The target is a Fic-like C-terminal domain-containing protein from Eubacteriales, possibly just one domain of it: MLSQIDKSLDDISIQVSESDAYISEAIKKLLEVMEYDIPYTSKILMEKLGLKSKEGFRRNYLRPAIDMNLICMTIPDKPNSRNQRYVKV

The starting binder is a 126-residue nanobody: QVQLVESGGGLVQAGGSLRLSCAVSGRTRGLTVVGWFRQAPGKEREFVAGIYKPTGTTYVADSAKGRFTISRDNAKNSVYLQMDSLKPEDTALYYCAAGRPPSRPISDVWGDMDYWGQGTQVTVSS

Predicted structure:
């Protein structure tokens, strides 16, 4: 847990946050439309986010959130499964 | 900080049963796989059974299939290994481990667990 004890640590966090700002905002929006423990399809998530591009959704929202362990696949062994769902964890 | 505490090990005669427990505590968000592993003296640590918590899907190694059952109690944040029809070959130090959701096949996850308990000894006498 980061405490408010060092200005230089805050500056470092700000620099890292800037490099991740877009991904963090996209991930925030994704997490806002998901309830914990509820499986969602890509179609429903894209509709909730107002997105039309599957590739843009996967690149900017889905993959970053999975890599950060904030959401997970229901069928991890078949990433491209048409039955794939995503769960906020 | 994540802590895993195993219990339930001991000495049992062949054909007997034991139930191992693993209590998972701390910052457990994002830890969606929990597994049991074992290591006999002079052998490599091997996967025994695991659970993928988001779906409840369980996995059991061939050596334990039909004899061992993994289950969970989400209210207690605990995972259990029921071991039946025990054999002397099951003698080992049994570890509980927890990990993050896979971005690759689940089989890769069992080789890349993030947190480990200290283990509980299971000894099966003939």
């Amino acid at each position: 847990m980061l405490s408010q004890i060092d200005k230089s640590l805050d500056d470092i966090s700000i620099q890292v946050s800037e490099s991740d700002a877009y991904i963090s905002e996209a991930i925030k929006k994704l997490l806002e439309v998901m309830e914990y423990d509820i499986p969602y399809t890509s179609k429903i998530l894209m509709e909730k986010l107002g997105l039309k591009s599957k590739e843009g959704f996967r690149r900017n929202y889905l993959r970053p959130a999975i890599d950060m362990n904030l959401i997970c696949m229901t069928i991890p062994d078949k990433p491209n499964s048409r039955n794939q769902r995503y769960v906020k964890v | 900080q994540v802590q895993l505490v195993e219990s339930g090990g001991g000495l049992v005669q062949a054909g007997g049963s034991l139930r191992l427990s693993c209590a998972v505590s701390g910052r457990t968000r994002g830890l969606t796989v929990v597994g049991w592993f074992r290591q006999a003296p002079g052998k490599e640590r091997e996967f025994v059974a695991g659970i993928y918590k988001p779906t409840g899907t369980t996995y059991v190694a061939d050596s334990a299939k039909g004899r061992f059952t993994i289950s969970r109690d989400n209210a207690k944040n605990s995972v259990y290994l029921q071991m039946d029809s025990l054999k002397p070959e099951d003698t080992a130090l049994y570890y509980c481990a927890a990990g993050r959701p896979p971005s690759r096949p689940i089989s890769d996850v069992w080789g890349d667990m993030d947190y480990w308990g200290q283990g509980t000894q299971v000894t099966v006498s003939s």

The site is mostly loops around a strand carrying target Cys72 and Met73. From the binder's CDR1, Arg29 rests on target Tyr36 and Val89, and Thr32 also meets Val89. In CDR2, Tyr52 hydrogen-bonds to the target's Met73 backbone and lies against Thr74 and Pro76, while binder Pro54 and Thr55 meet Cys72 and Thr74, respectively. CDR3 spans target Asn69, Cys72, Pro76 and Asp77.

Numbering runs sequentially along each chain rather than following an antibody scheme. Every structure and binding effect here is computed, and nothing has been measured. Each step alters the best design so far, the parent.

The first step changes binder proline 101 to serine, and predicted affinity rises. The CDR3 proline sits against target Asn69 and Cys72, whereas serine only grazes Asn69. Reduced contact does not explain the gain, but the serine is carried forward.

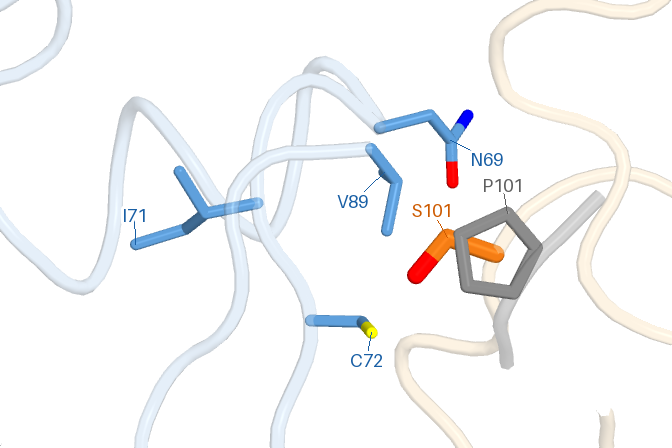
Proline 101 to serine near target Asn69, Ile71, Cys72 and Val89, with the old binder laid onto the new pose, the old side chain gray, the new one orange and target residues blue. Throughout, dashed lines are the polar contacts of just the one model drawn; the description keeps to bonds found in a majority of the models.

Changing threonine 32 to phenylalanine in CDR1 brings a large predicted loss. Threonine lies against target Val89, and with phenylalanine the binder can no longer be placed reliably. The ring may be too bulky for this spot, and the parent stands.

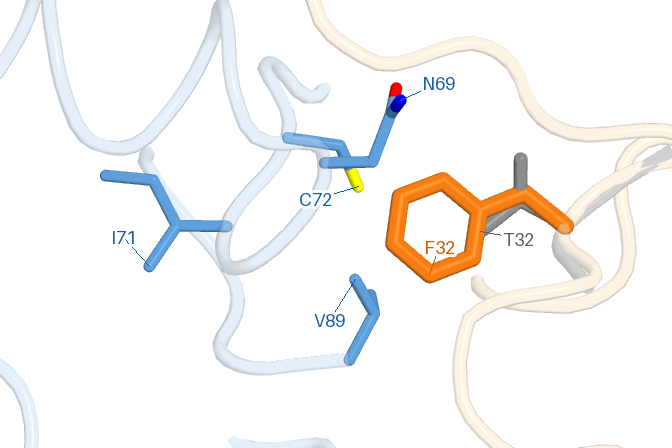
Threonine 32 to phenylalanine, laid onto the earlier pose, with target Asn69, Ile71, Cys72 and Val89.

Arginine 29 to methionine, together with glycine 30 to valine, ranks far worse. In the parent, the arginine covers target Tyr36 and Val89, and the glycine brushes Val89. The variant has no trustworthy pose, so the blame cannot be divided, and both changes are dropped.

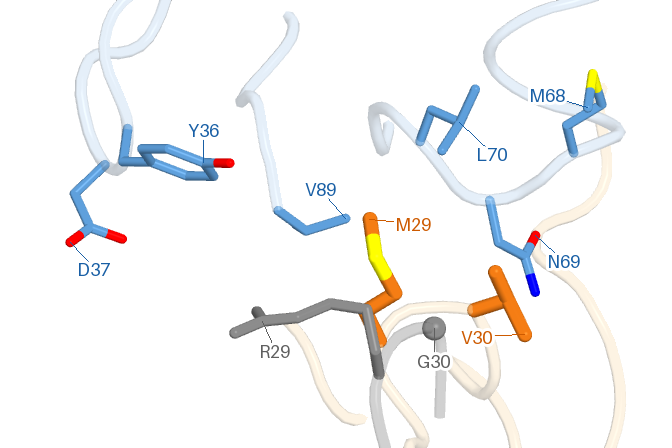
Arginine 29 to methionine and glycine 30 to valine, with target residues including Tyr36, Asn69 and Val89.

With arginine 29 to asparagine and arginine 100 to lysine, predicted binding is weaker. Lysine keeps the arginine's contact with target Asn69, but the short asparagine lets go of Tyr36 and Val89. That makes position 29 the likelier cause, though the pairing leaves it unproven. Neither is kept.

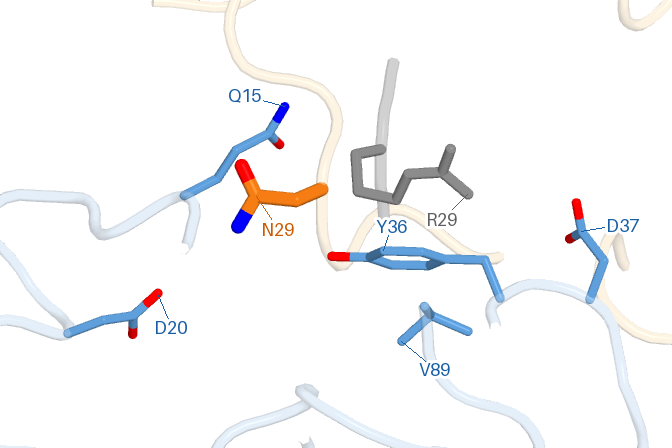
Arginine 29 to asparagine, with target residues including Tyr36 and Val89.

Next come proline 102 to glycine and proline 105 to phenylalanine, and the pair comes out ahead in the prediction. Binder Pro102 only skims target Ile66, Asn69 and Pro76, whereas glycine makes a backbone hydrogen bond to Asn69. Binder Pro105 hardly reaches target Asp77, whereas phenylalanine lies on both Asp77 and Pro79. A freer backbone and an aromatic face against a proline ring could each help, and both changes enter the parent.

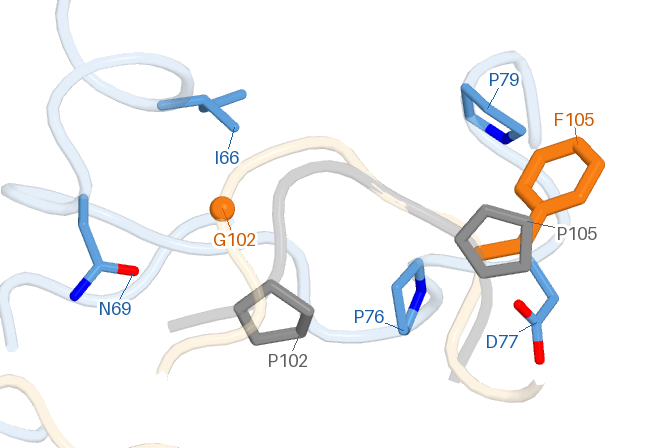
Proline 105 to phenylalanine and proline 102 to glycine, with target Ile66, Asn69, Pro76, Asp77 and Pro79.

Threonine 32 to serine gives a predicted gain and is retained. Without the methyl group, the residue leaves target Val89 and just touches Cys72. Binder Arg29 also slips off Val89, and binder Gly30 loses a backbone hydrogen bond to target Asn69. These losses do not account for the result, though alongside the phenylalanine variant it suggests that position 32 prefers something small.

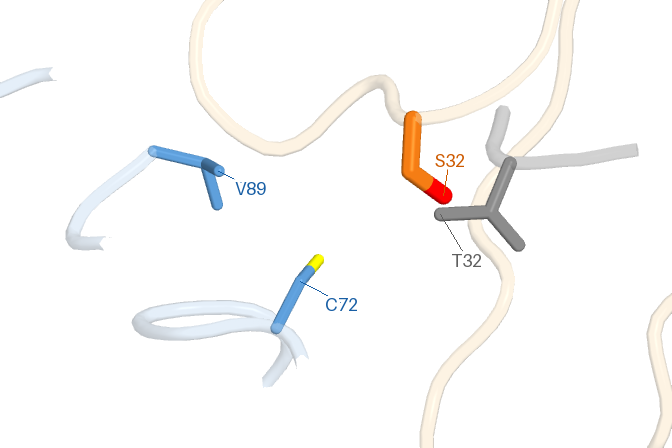
Threonine 32 to serine, with target Cys72 and Val89.

When glycine 30 goes to serine and threonine 55 to serine, predicted affinity falls sharply. Position 30 stays near target Asn69 but gives up its faint touch on Val89, and position 55 loosens against Thr74. Binder Arg29 regains Val89 without rescuing the design. Either change could be responsible, and both are discarded.

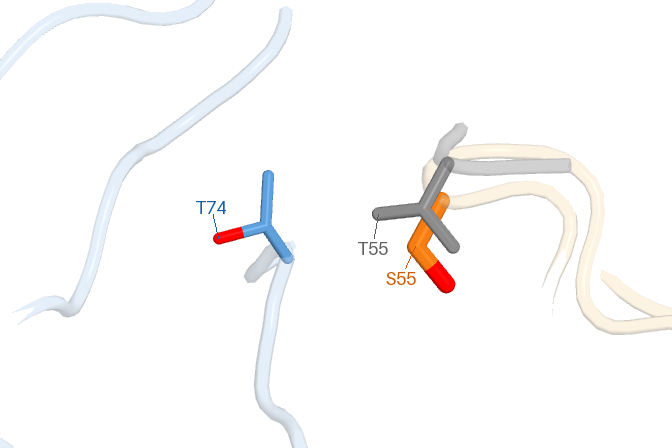
Threonine 55 to serine, with target Thr74.

Glycine 30 to proline, on its own, ranks far worse. Like serine, proline keeps only a glancing contact with target Asn69. So small a contact difference hardly explains the loss; CDR1 may need a backbone shape that glycine adopts most easily. Glycine stays.

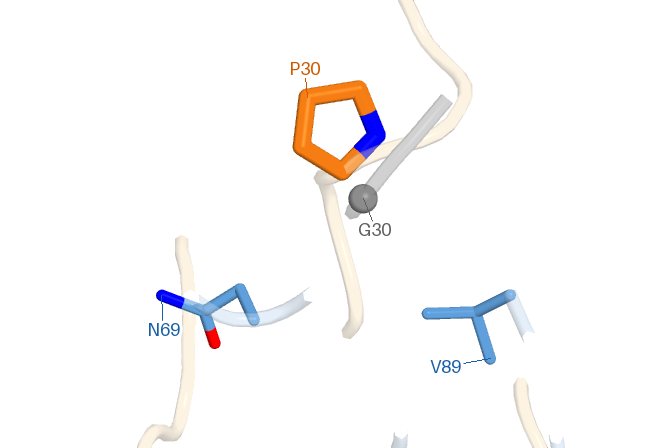
Glycine 30 to proline, with target Asn69 and Val89.

Changing glycine 56 to aspartate leaves predicted affinity about level. Neither residue makes lasting contact with the target from this CDR2 position, although binder Arg29 settles back onto target Val89. The parent is unchanged.

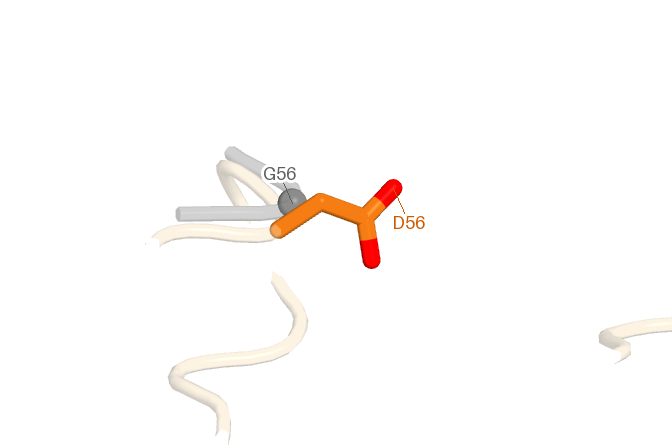
Glycine 56 to aspartate, with no target residue close enough to draw.

Tyrosine 52 to alanine with serine 103 to asparagine comes out far behind in the prediction. In the parent, the tyrosine hydrogen-bonds to the target's Met73 backbone and leans on Pro76, while the serine hydrogen-bonds to Asp67. The variant finds no convincing placement and is set aside. Alanine cannot replace the ring or its hydroxyl, but the longer asparagine may also contribute.

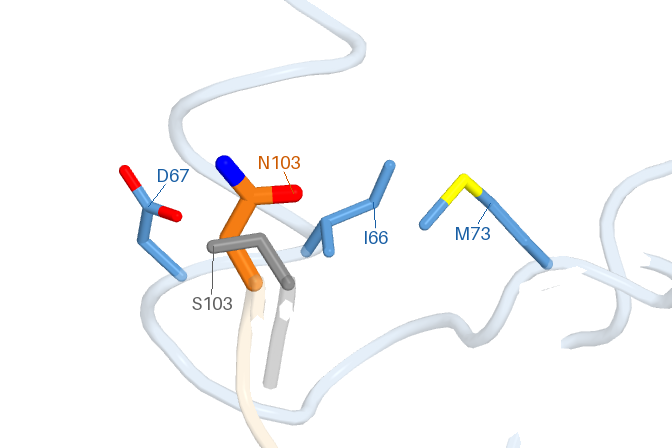
Serine 103 to asparagine, laid onto the earlier pose, with target Ile66, Asp67 and Met73.

Arginine 29 to leucine makes predicted binding much weaker. Leucine still meets target Tyr36 and adds Gln15, so contact alone does not explain it. Arginine's long reach and flat, charged tip may suit the tyrosine ring better than a branched hydrocarbon does, and it remains in place.

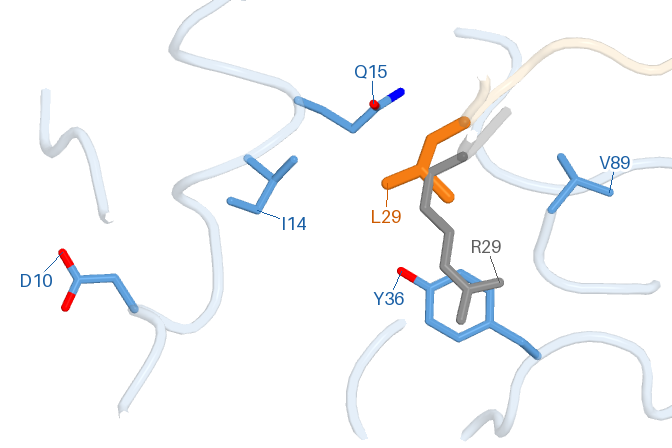
Arginine 29 to leucine, with target residues including Gln15, Tyr36 and Val89.

Glycine 56 to aspartate returns alongside serine 101 to proline, and the combination ranks better, becoming the parent. The aspartate still has no stable target partner, and proline grazes target Asn69 where serine grazes both Asn69 and Cys72. Since aspartate alone is neutral, the gain seems to need the proline, by itself or in combination. This reverses the first step, perhaps because a stiff residue becomes useful once CDR3 has lost its prolines at 102 and 105.

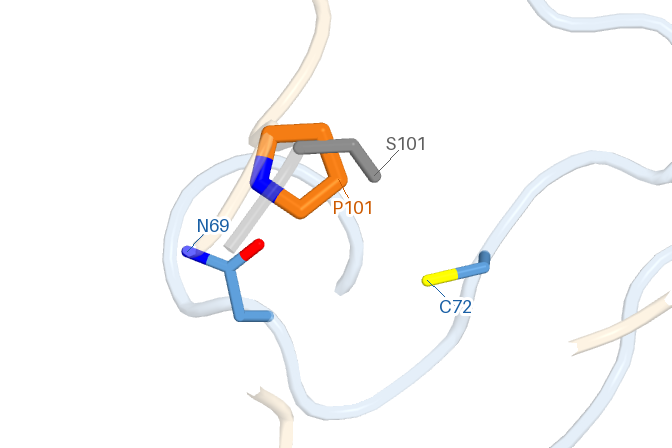
Serine 101 to proline, with target Asn69 and Cys72.

Pairing tyrosine 52 to phenylalanine with isoleucine 106 to tyrosine produces a large predicted loss. Phenylalanine lies on target Thr74 and Pro76 but has no hydroxyl for the Met73 backbone. At 106, isoleucine's close fit against target Pro76 and Asp77 dwindles to a light touch, and its backbone hydrogen bond to Asp77 disappears. Both lost bonds plausibly matter, and neither change survives.

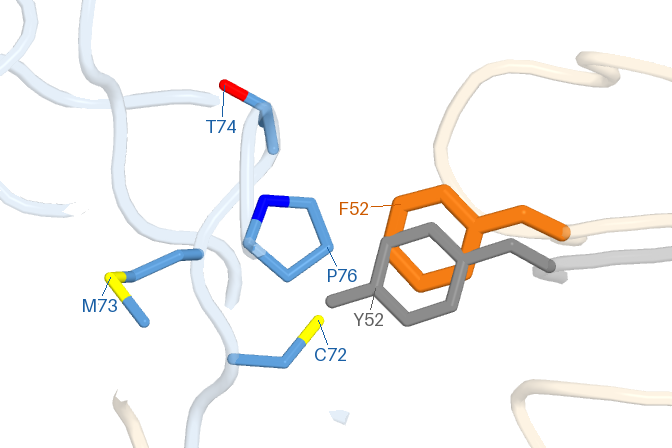
Tyrosine 52 to phenylalanine, with target Cys72, Met73, Thr74 and Pro76.

With proline 101 to arginine, predicted affinity falls steeply. Contact with target Asn69 stays marginal, but the interface shifts elsewhere. Binder Gly30 gains a backbone-to-backbone hydrogen bond with target Val89, binder Pro54 reaches Val87, and binder Phe105 leaves Pro79. That rearrangement may cost more than it returns, and proline is kept.

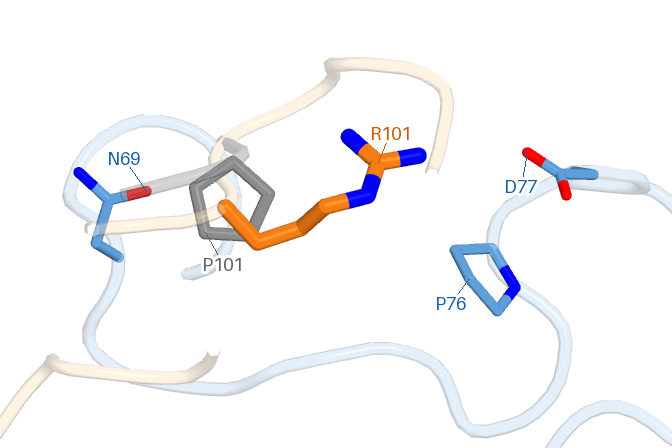
Proline 101 to arginine, with target Asn69, Pro76 and Asp77.

Arginine 29 to phenylalanine plus isoleucine 106 to tyrosine ranks far worse. The parent's residues hold separate patches of the target, Tyr36 with Val89 and Pro76 with Asp77. Replacing both leaves no dependable pose from which to separate their effects, and the parent stands.

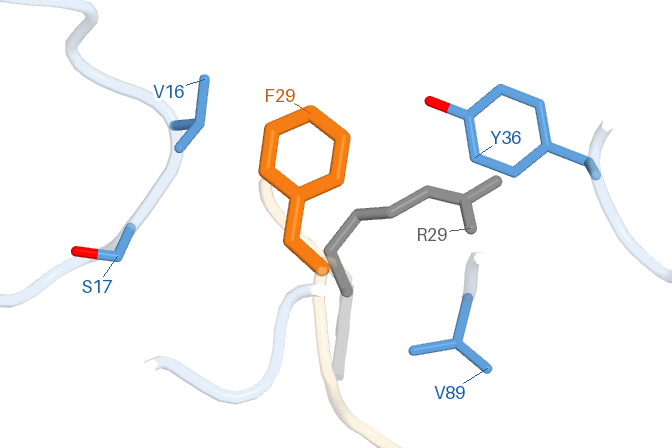
Arginine 29 to phenylalanine, with target Val16, Ser17, Tyr36 and Val89.

Arginine 100 to serine and proline 101 to isoleucine together come out about even in the prediction. Serine preserves the contact with target Asn69, isoleucine trades a faint touch on Asn69 for a seat on Pro76, and binder Pro54 picks up Val87. The pair is tolerated but not adopted.

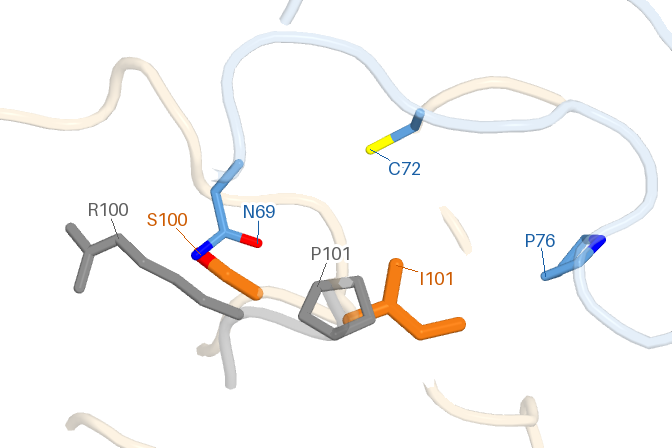
Proline 101 to isoleucine and arginine 100 to serine, with target Asn69, Cys72 and Pro76.

After proline 54 to methionine and phenylalanine 105 to lysine, predicted binding is far weaker. Position 54 moves from target Cys72 to Val87 and Val89. Lysine abandons target Pro79 and only skims Pro76 and Asp77, despite the aspartate's opposite charge. A new hydrogen bond from binder Tyr59 to Asp77 apparently cannot compensate. Either change may be at fault, and both are rejected.

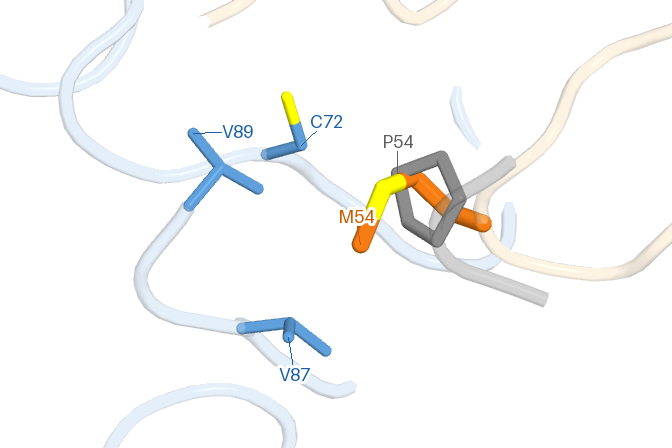
Proline 54 to methionine, with target Cys72, Val87 and Val89.

The best design overall carries threonine 32 to serine, glycine 56 to aspartate, proline 102 to glycine and proline 105 to phenylalanine, with proline restored at 101. It ranks far better than the start, and its interface is predicted with confidence.

Its sequence is: QVQLVESGGGLVQAGGSLRLSCAVSGRTRGLSVVGWFRQAPGKEREFVAGIYKPTDTTYVADSAKGRFTISRDNAKNSVYLQMDSLKPEDTALYYCAAGRPGSRFISDVWGDMDYWGQGTQVTVSS

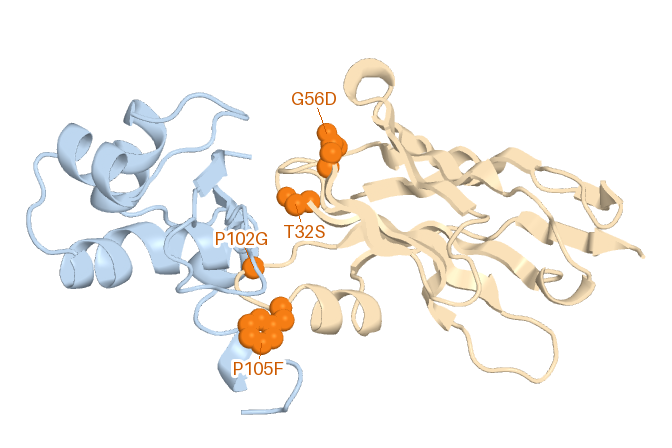
The whole final complex, with the target pale blue, the binder pale orange and side chains that differ from the start as orange spheres.

Against this target, the predictions favor a binder that engages all three CDRs. In CDR1 they prefer arginine at 29 over target Tyr36 and Val89, glycine at 30 and a small residue at 32. In CDR2 they favor tyrosine at 52, bonded to the target's Met73 backbone and resting on Pro76, with compact Pro54 and Thr55 against target Cys72 and Thr74.

In CDR3, the favored design puts Arg100 and the Gly102 backbone on target Asn69 and a small hydroxyl side chain at 103 on Asp67. An aromatic ring at 105 covers target Asp77 and Pro79, and isoleucine at 106 fits against Pro76 while its backbone bonds to Asp77. Several of these CDR2 and CDR3 preferences rest only on paired changes. Positions 56 and 100 appear more forgiving, and the choice at 101 seems to depend on its neighbors.

The clearest things to avoid in the binder are leucine at 29, proline at 30, phenylalanine at 32 and arginine at 101. The predictions also disfavor every tested pair that replaces Arg29, Gly30, Tyr52, Phe105 or Ile106.